# Mutations in a minibinder against a START domain protein

The starting design was a 68-residue minibinder modelled against a START domain-containing protein from a Halobacteriovoraceae bacterium. All structures and binding outcomes described here were computed rather than measured.

Target sequence: MKRSLTIILFFLISFSCFAKEENWVHLTRKNDIDVYSKKVKTSPIKFLRAQGIIQSSIENIVAILRNVENAVNWVPNLGERSYVKNISDTEAILYDISKMPWPVTDRDMVVHHKLSLSPDKKSLILSFHSVENELKPIQEGFVRAKIHRGKIIFTPKTKNTTYVSLTILVDPMGDIPKWVVNLLQVKLPYEFLMSLNKFAAKTSFKPVTGIQELLDQLIR

Starting binder sequence: MSDSLTPEEEERWRAFFRLMRDLLFEQIAERRPRSTLGPGEFAREAAREYEAFLRGIPEMRAELIRKR

Predicted starting complex, target first:
């Protein structure tokens, strides 16, 4: 028994040391939103994170995010969002067009989204990443970007406020100089949360059935 | 003509230059209160970033012209 516990502890310590080679860097706090970046070894592309309190219920926030039709009205730089596949109330493959400042070519992406309950049932988690889908092959006039990993964590704080944490690793692809990528991307998660907060203040959406079922399981 | 920007493209390019410059300065300004560097060292780091920016802009412009 003792030797087995020692081996497990030694393994966990070794794994932690190996995994902690890169750290989150706090970049700024603005309008009560904290912004961070984390370097990825051997890559100029960084993880980006923004987190803070959104002045809306978790119900309204996730219903807003589920509403594909209205996404172009609030998601920064979004030119289009449409279904490639509507799998369920909590899972879809979407096609997005992201507008870029000239002379950078506009991007598109095909993104798998899934909303789930956290293991401790205190949060909802939207996980998303780029996929390939034959219904949306490479499109002329765009550079196909790749979201390697995306996650938004929603934690209710009061009836009418929610803590939101957005983390994303996205490769815009193409031949954009690295310094351009870094300048353009660093504030995008911040702008996303600011725009969500603004849009949520003037909208009230109802969750669809599958999302309401997740919401009903939250431990508050 | 094919080796230079049109007047309309030149205006859009200058708008892009200003956007990128303003983003760079905003990011530098936001780092200043959280930096552990002394004022002189911070200024030298900021100057190096701006110099790299100024070198990168002509390269990107040349690539834009070459692709036409």
């Amino acid at each position: 028994m003792k030797r087995s516990l020692t081996i497990i502890l030694f393994f966990l310590i070794s794994f932690s040391c190996f995994a902690k080679e890169e750290n989150w860097v706090h970049l700024t706090r603005k309008n009560d939103i904290d912004v961070y970046s984390k370097k990825v070894k051997t890559s100029p592309i960084k993880f980006l994170r923004a987190q803070g309190i959104i002045q809306s219920s978790i119900e309204n926030i996730v219903a807003i995010l589920r509403n594909v039709e209205n996404a172009v009205n609030w998601v920064p730089n979004l030119g289009e969002r449409s279904y490639v596949k509507n799998i369920s109330d909590t899972e879809a493959i979407l096609y997005d067009i992201s507008k870029m400042p000239w002379p950078v070519t506009d991007r598109d992406m095909v993104v798998h989204h899934k909303l789930s309950l956290s293991p401790d049932k205190k949060s909802l988690i939207l996980s998303f990443h780029s996929v390939e889908n034959e219904l949306k092959p490479i499109q002329e006039g765009f550079v196909r970007a790749k979201i390697h990993r995306g996650k938004i964590i929603f934690t209710p704080k009061t009836k009418n406020t929610t803590y939101v944490s957005l983390t994303i690793l996205v490769d815009p692809m193409g031949d954009i100089p690295k310094w351009v990528v870094n300048l353009l991307q660093v504030k995008l998660p911040y702008e996303f949360l600011m725009s969500l907060n603004k849009f949520a203040a003037k909208t009230s959406f109802k969750p669809v059935t599958g999302i309401q079922e997740l919401l009903d399981q939250l431990i508050r | 003509m094919s080796d230079s920007l049109t007047p309309e493209e030149e205006e859009r390019w200058r708008a892009f230059f200003r956007l990128m410059r303003d983003l760079l300065f905003e990011q530098i300004a936001e780092r200043r209160p959280r930096s552990t560097l002394g004022p002189g060292e911070f200024a030298r780091e900021a100057a190096r970033e701006y110099e790299a920016f100024l070198r990168g802009i002509p390269e990107m412009r040349a690539e834009l012209i070459r692709k036409r």

The binder sat on the target through two helices. Helix 1 ran from the target's P101–V104 loop, across a helix bearing W179, L183 and K187, to a strand bearing H26, T28 and K30. Helix 2 lay against target W179, V180, W102 and P103, with binder K67 forming a salt bridge to target D175.

## R12V

Once R12V was introduced, the predicted interaction weakened sharply. In helix 1, binder R12 had packed on target W102, whereas the valine variant could not be placed with confidence. A short, branched side chain may have been unable to cover the indole ring as arginine did.

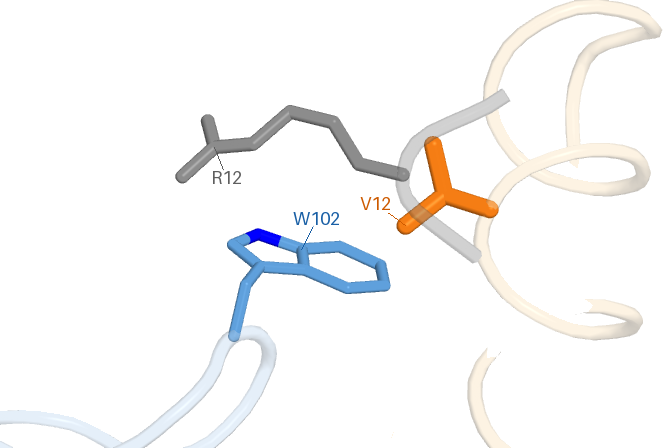
R12V beside target W102, with the old side chain in gray, the new one in orange and target residues in blue. These views use one predicted model apiece and draw its polar contacts as dashes; only those that persist from model to model count as bonds in the text.

## E63L

The E63L change seemed to hurt predicted binding badly. It removed a like-charge pairing between helix 2 and target D175, but the leucine only grazed D175 and P177, and binder F16 lost its packing on target P101 and W102. Any relief of repulsion was apparently outweighed.

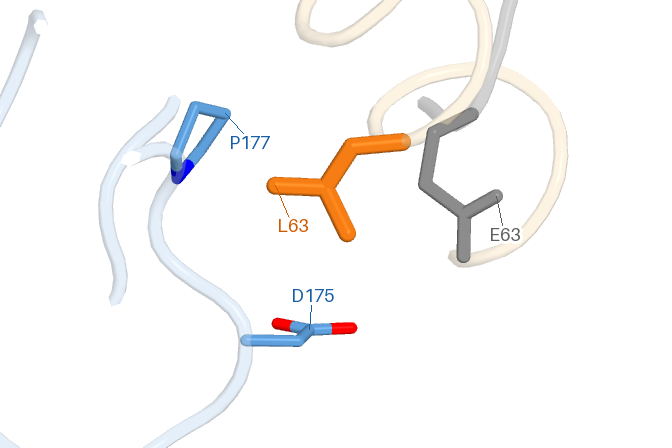
E63L with target D175 and P177.

## R34E

When R34E was applied, predicted binding stayed about the same, and the running best was kept. Near the end of helix 1, glutamate preserved arginine's hydrogen bond to target H26 but not its packing there. Histidine can donate or accept hydrogen bonds, which may explain why either charge was tolerated.

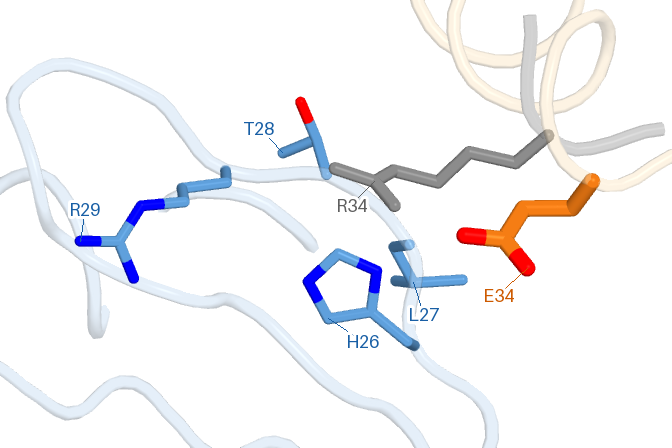
R34E with target H26, L27, T28 and R29.

## Q27K

With Q27K included, the binder was predicted to underperform the running best. In helix 1, Q27 had hydrogen-bonded to the backbone of target L183 and packed on V186. Lysine only brushed L183, and binder E30 lost its salt bridge to target K187. The amide appeared to supply a fit that lysine could not reproduce.

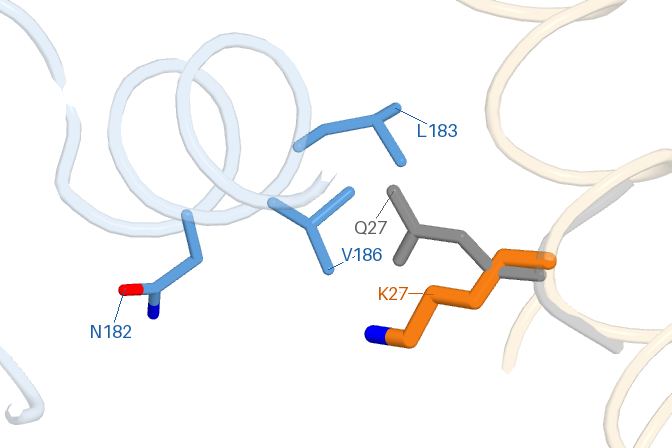
Q27K with target N182, L183 and V186.

## L23G

Giving the binder L23G produced a predicted loss of binding. Binder L23 had packed on target L183 and L184, while glycine scarcely reached L183. Its neighbours M20 and L24 also lost packing on those leucines, despite new contacts elsewhere. Glycine probably left a hydrophobic gap and may have loosened helix 1.

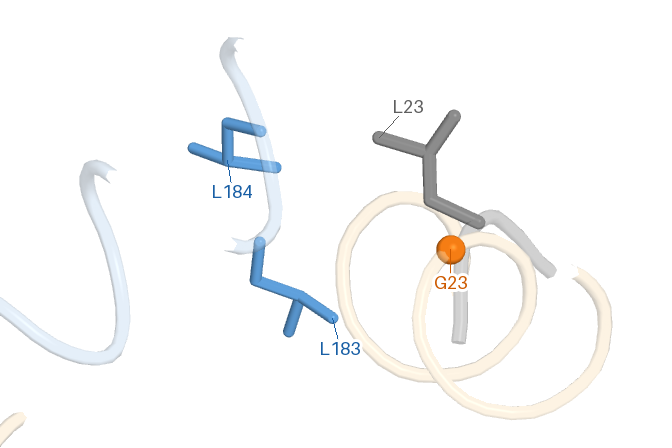
L23G with target L183 and L184.

## Q27N

When the binder carried Q27N, its predicted affinity fell. Asparagine kept the amide but lost the hydrogen bond to target L183 and made only marginal contact with V186. Being one methylene shorter, it probably lacked the necessary reach.

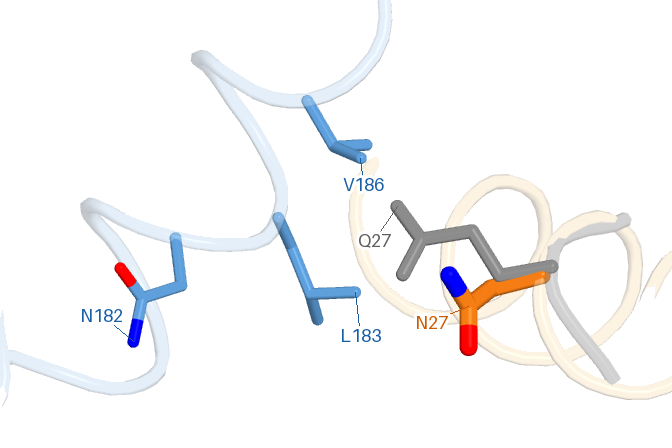
Q27N with target N182, L183 and V186.

## F16D/L64K

Once F16D/L64K was introduced, the modelled interaction became far weaker. Binder F16 in helix 1 had covered target P101–V104, and L64 in helix 2 had packed on W102 and P103. No reliable pose emerged. Placing charges against this nonpolar loop was probably costly, although the two effects could not be separated.

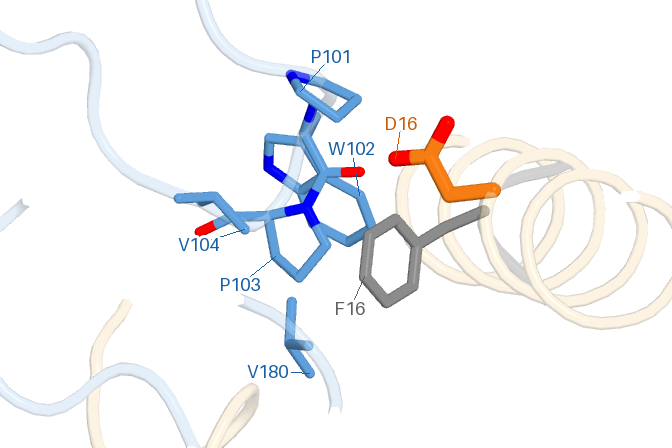
F16D, with the variant laid onto the earlier design's pose, beside target P101–V104 and V180.

## Q27Y

The Q27Y change appeared to do severe harm to predicted binding. The model found no convincing placement for the variant. A bulky ring may not have fitted where glutamine had met the backbone of target L183 and the side chain of V186.

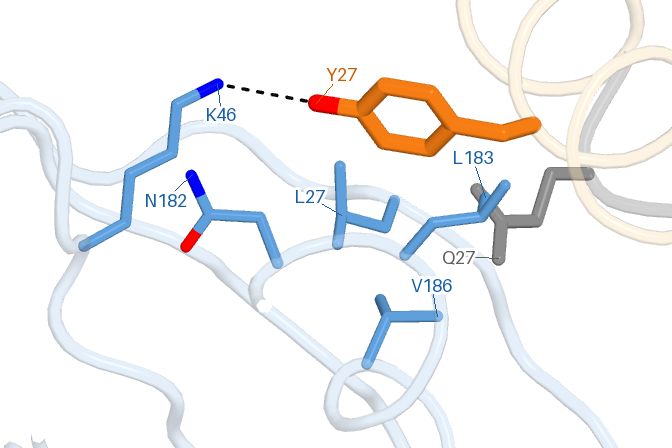
Q27Y with target L27, K46, N182, L183 and V186.

## E30Q

When E30Q was applied, predicted binding weakened. The glutamine in helix 1 still packed on target T28 but could not keep glutamate's salt bridge to K187. Binder L23 gained packing on K187, while Q27 lost its hydrogen bond to target L183. The charge may have helped hold this segment in position.

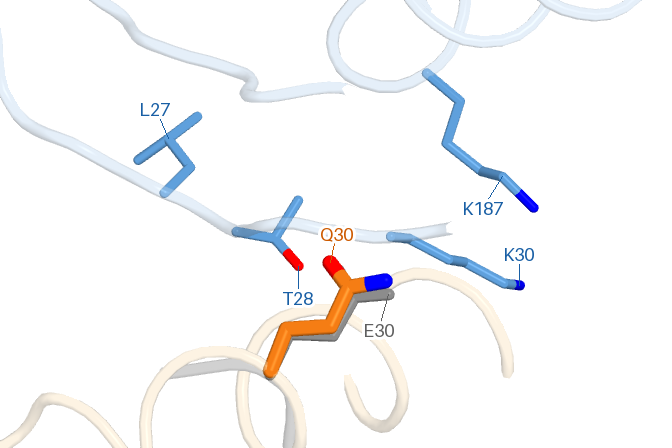
E30Q with target L27, T28, K30 and K187.

## E9G/L64F

With E9G/L64F included, the binder was expected to fall far behind the running best. Binder E9 had packed on target W102, and L64 on W102 and P103, but the variant's pose was uncertain. Glycine may have removed useful cover, or phenylalanine may have crowded the loop; neither was tested alone.

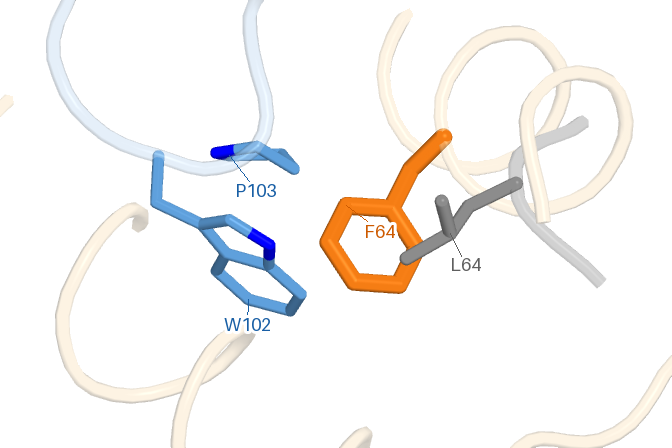
L64F with target W102 and P103.

## R12E

Adding R12E resulted in a large predicted loss of binding. Glutamate still packed on target W102, and the distant salt bridge from binder E30 to target K187 disappeared. These contacts did not explain the size of the loss, though arginine's ability to form a cation–π interaction with tryptophan could have mattered.

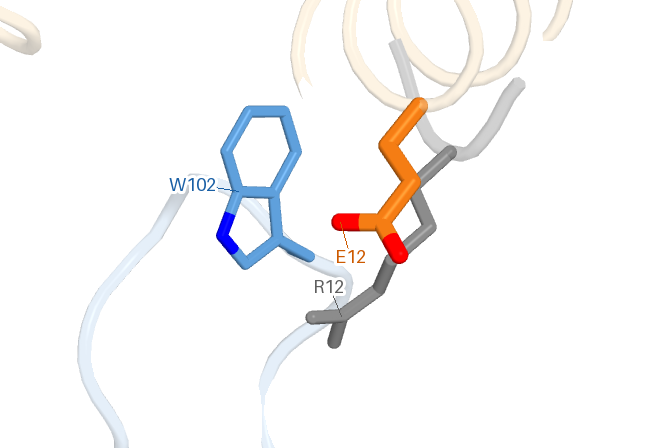
R12E with target W102.

## L19N

When the binder carried L19N, its computed affinity dropped. In helix 1, leucine had packed on target P101, whereas asparagine made no lasting contact. Binder F16 also lost packing on target P101, W102 and V104, although M60 gained P177. Leucine's nonpolar bulk may have helped seat F16 on the loop.

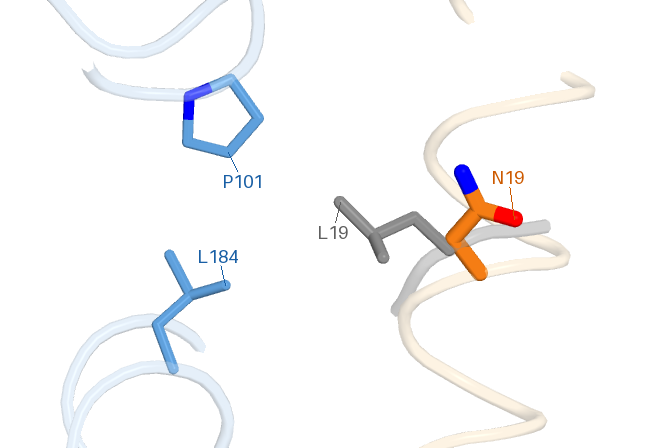
L19N with target P101 and L184.

## R12F

Once R12F was introduced, the predicted interaction deteriorated greatly. Arginine's packing on target W102 gave way to an unresolved pose. Since valine, glutamate and phenylalanine all fared poorly, the position seemed to favor arginine's combination of length and positive charge.

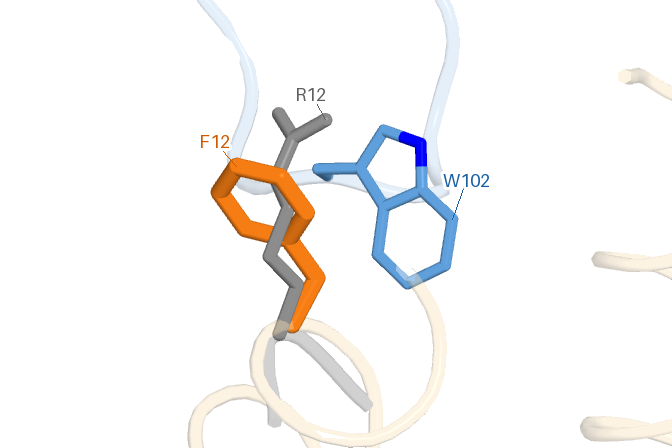
R12F, with the variant laid onto the earlier design's pose, beside target W102.

## I57A

The I57A change seemed to help predicted binding, and this variant became the running best. Alanine in helix 2 kept isoleucine's contact with target W179. Binder F16 gained packing on target V180 and M60 on P177, while L23 lost target L184 and R34 lost its hydrogen bond to H26. The smaller side chain may have let the binder settle closer around W179.

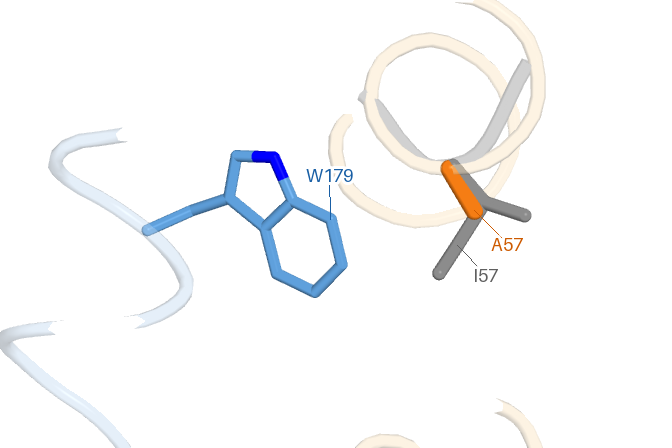
I57A with target W179.

## M60Y/L64V

When M60Y/L64V was applied on top of I57A, predicted binding strengthened, and both mutations were carried forward. In helix 2, Y60 kept methionine's packing on target P103, P177 and V180 but not W179, and V64 kept leucine's contacts with W102 and P103.

Binder L23 regained target L184, and R34 recovered its hydrogen bond to H26 while losing packing on T28. Binder E63 again lay near the like charge of target D175. An aromatic ring suits proline surfaces, and valine may have made room for it, but neither mutation could be credited alone.

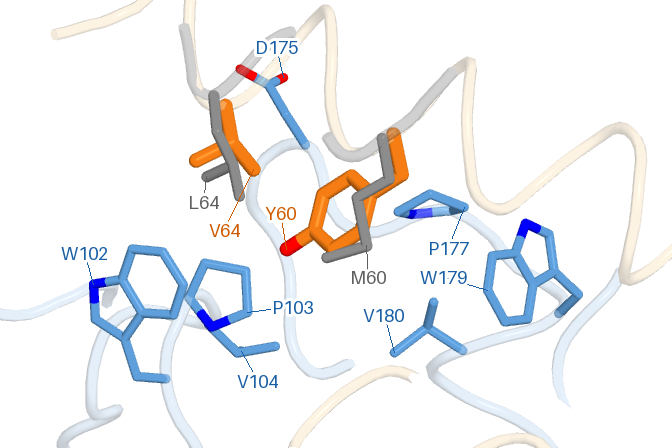
M60Y/L64V with target W102, P103, V104, D175, P177, W179 and V180.

## Q27I/R34Y

With Q27I/R34Y included, the binder was predicted to trail the running best by a wide margin. Binder Q27 and R34 had hydrogen-bonded to target L183 and H26, respectively, and the variant had no dependable pose. Isoleucine's inability to form that bond was consistent with earlier losses at position 27, but R34Y could also have contributed.

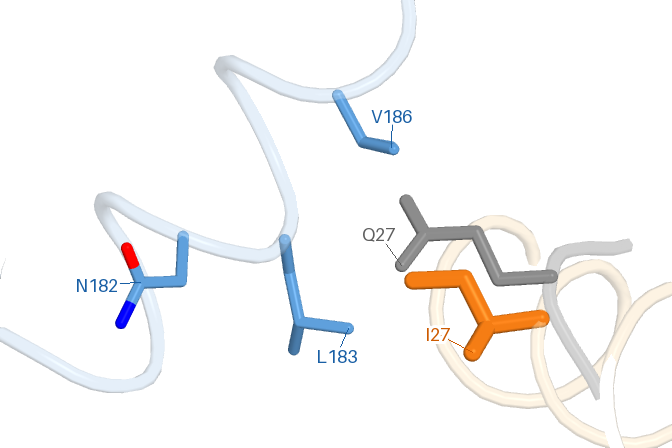
Q27I with target N182, L183 and V186.

## G56N

Adding G56N brought a predicted improvement in binding, and the mutation was retained. Glycine in helix 2 had hardly met target W179, whereas asparagine packed on it, as did binder Y60 in this variant. Binder F16 lost packing on target V104, and Q27 on L183, though its hydrogen bond remained. Fuller enclosure of W179 plausibly accounted for the gain.

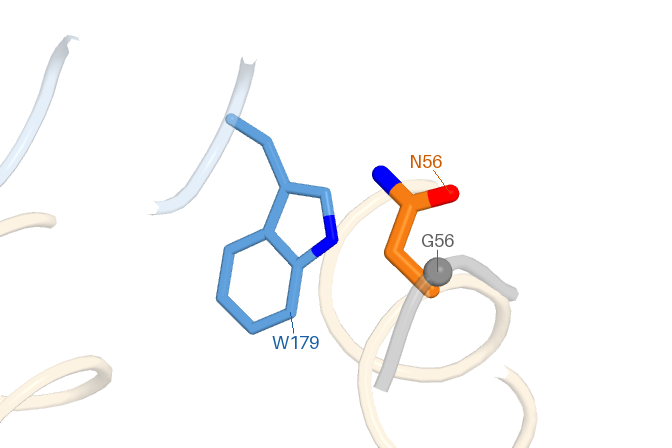
G56N with target W179.

## The final design

The best design carried G56N/I57A/M60Y/L64V, all in helix 2. Its interface was modelled with confidence, and it was predicted to bind far better than the starting design.

Final binder sequence: MSDSLTPEEEERWRAFFRLMRDLLFEQIAERRPRSTLGPGEFAREAAREYEAFLRNAPEYRAEVIRKR

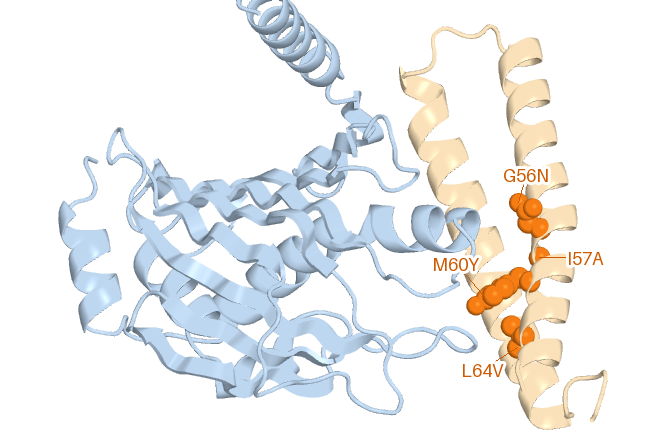
The final complex, with the target in pale blue, the binder in pale orange and side chains that differ from the start as orange spheres.

## What the predictions favored

The predictions favored close, largely nonpolar cover of two target patches. The loop around P101–P103 was met by binder W13, F16 and L19, with arginine preferred at position 12. The helix from W179 to L184 was met by binder M20, L23, L24 and F53. Around target W179 and the neighbouring loops, the favored arrangement was a small residue at binder position 57, asparagine at 56, and tyrosine at 60 together with valine at 64.

Among polar contacts, the predictions favored glutamine at binder position 27, reaching the backbone of target L183. They also preferred glutamate to glutamine at 30, although its salt bridge was absent from the final model. Binder E26 paired with target K30 and K187, and binder K67 with D175, but neither was varied. Position 34 tolerated either arginine or glutamate.

The predictions argued against replacing R12 or Q27, stripping nonpolar bulk from positions 19 and 23, and placing charges at 16 and 64 together. They also disfavored leucine at 63, even though it removed an apparent charge conflict.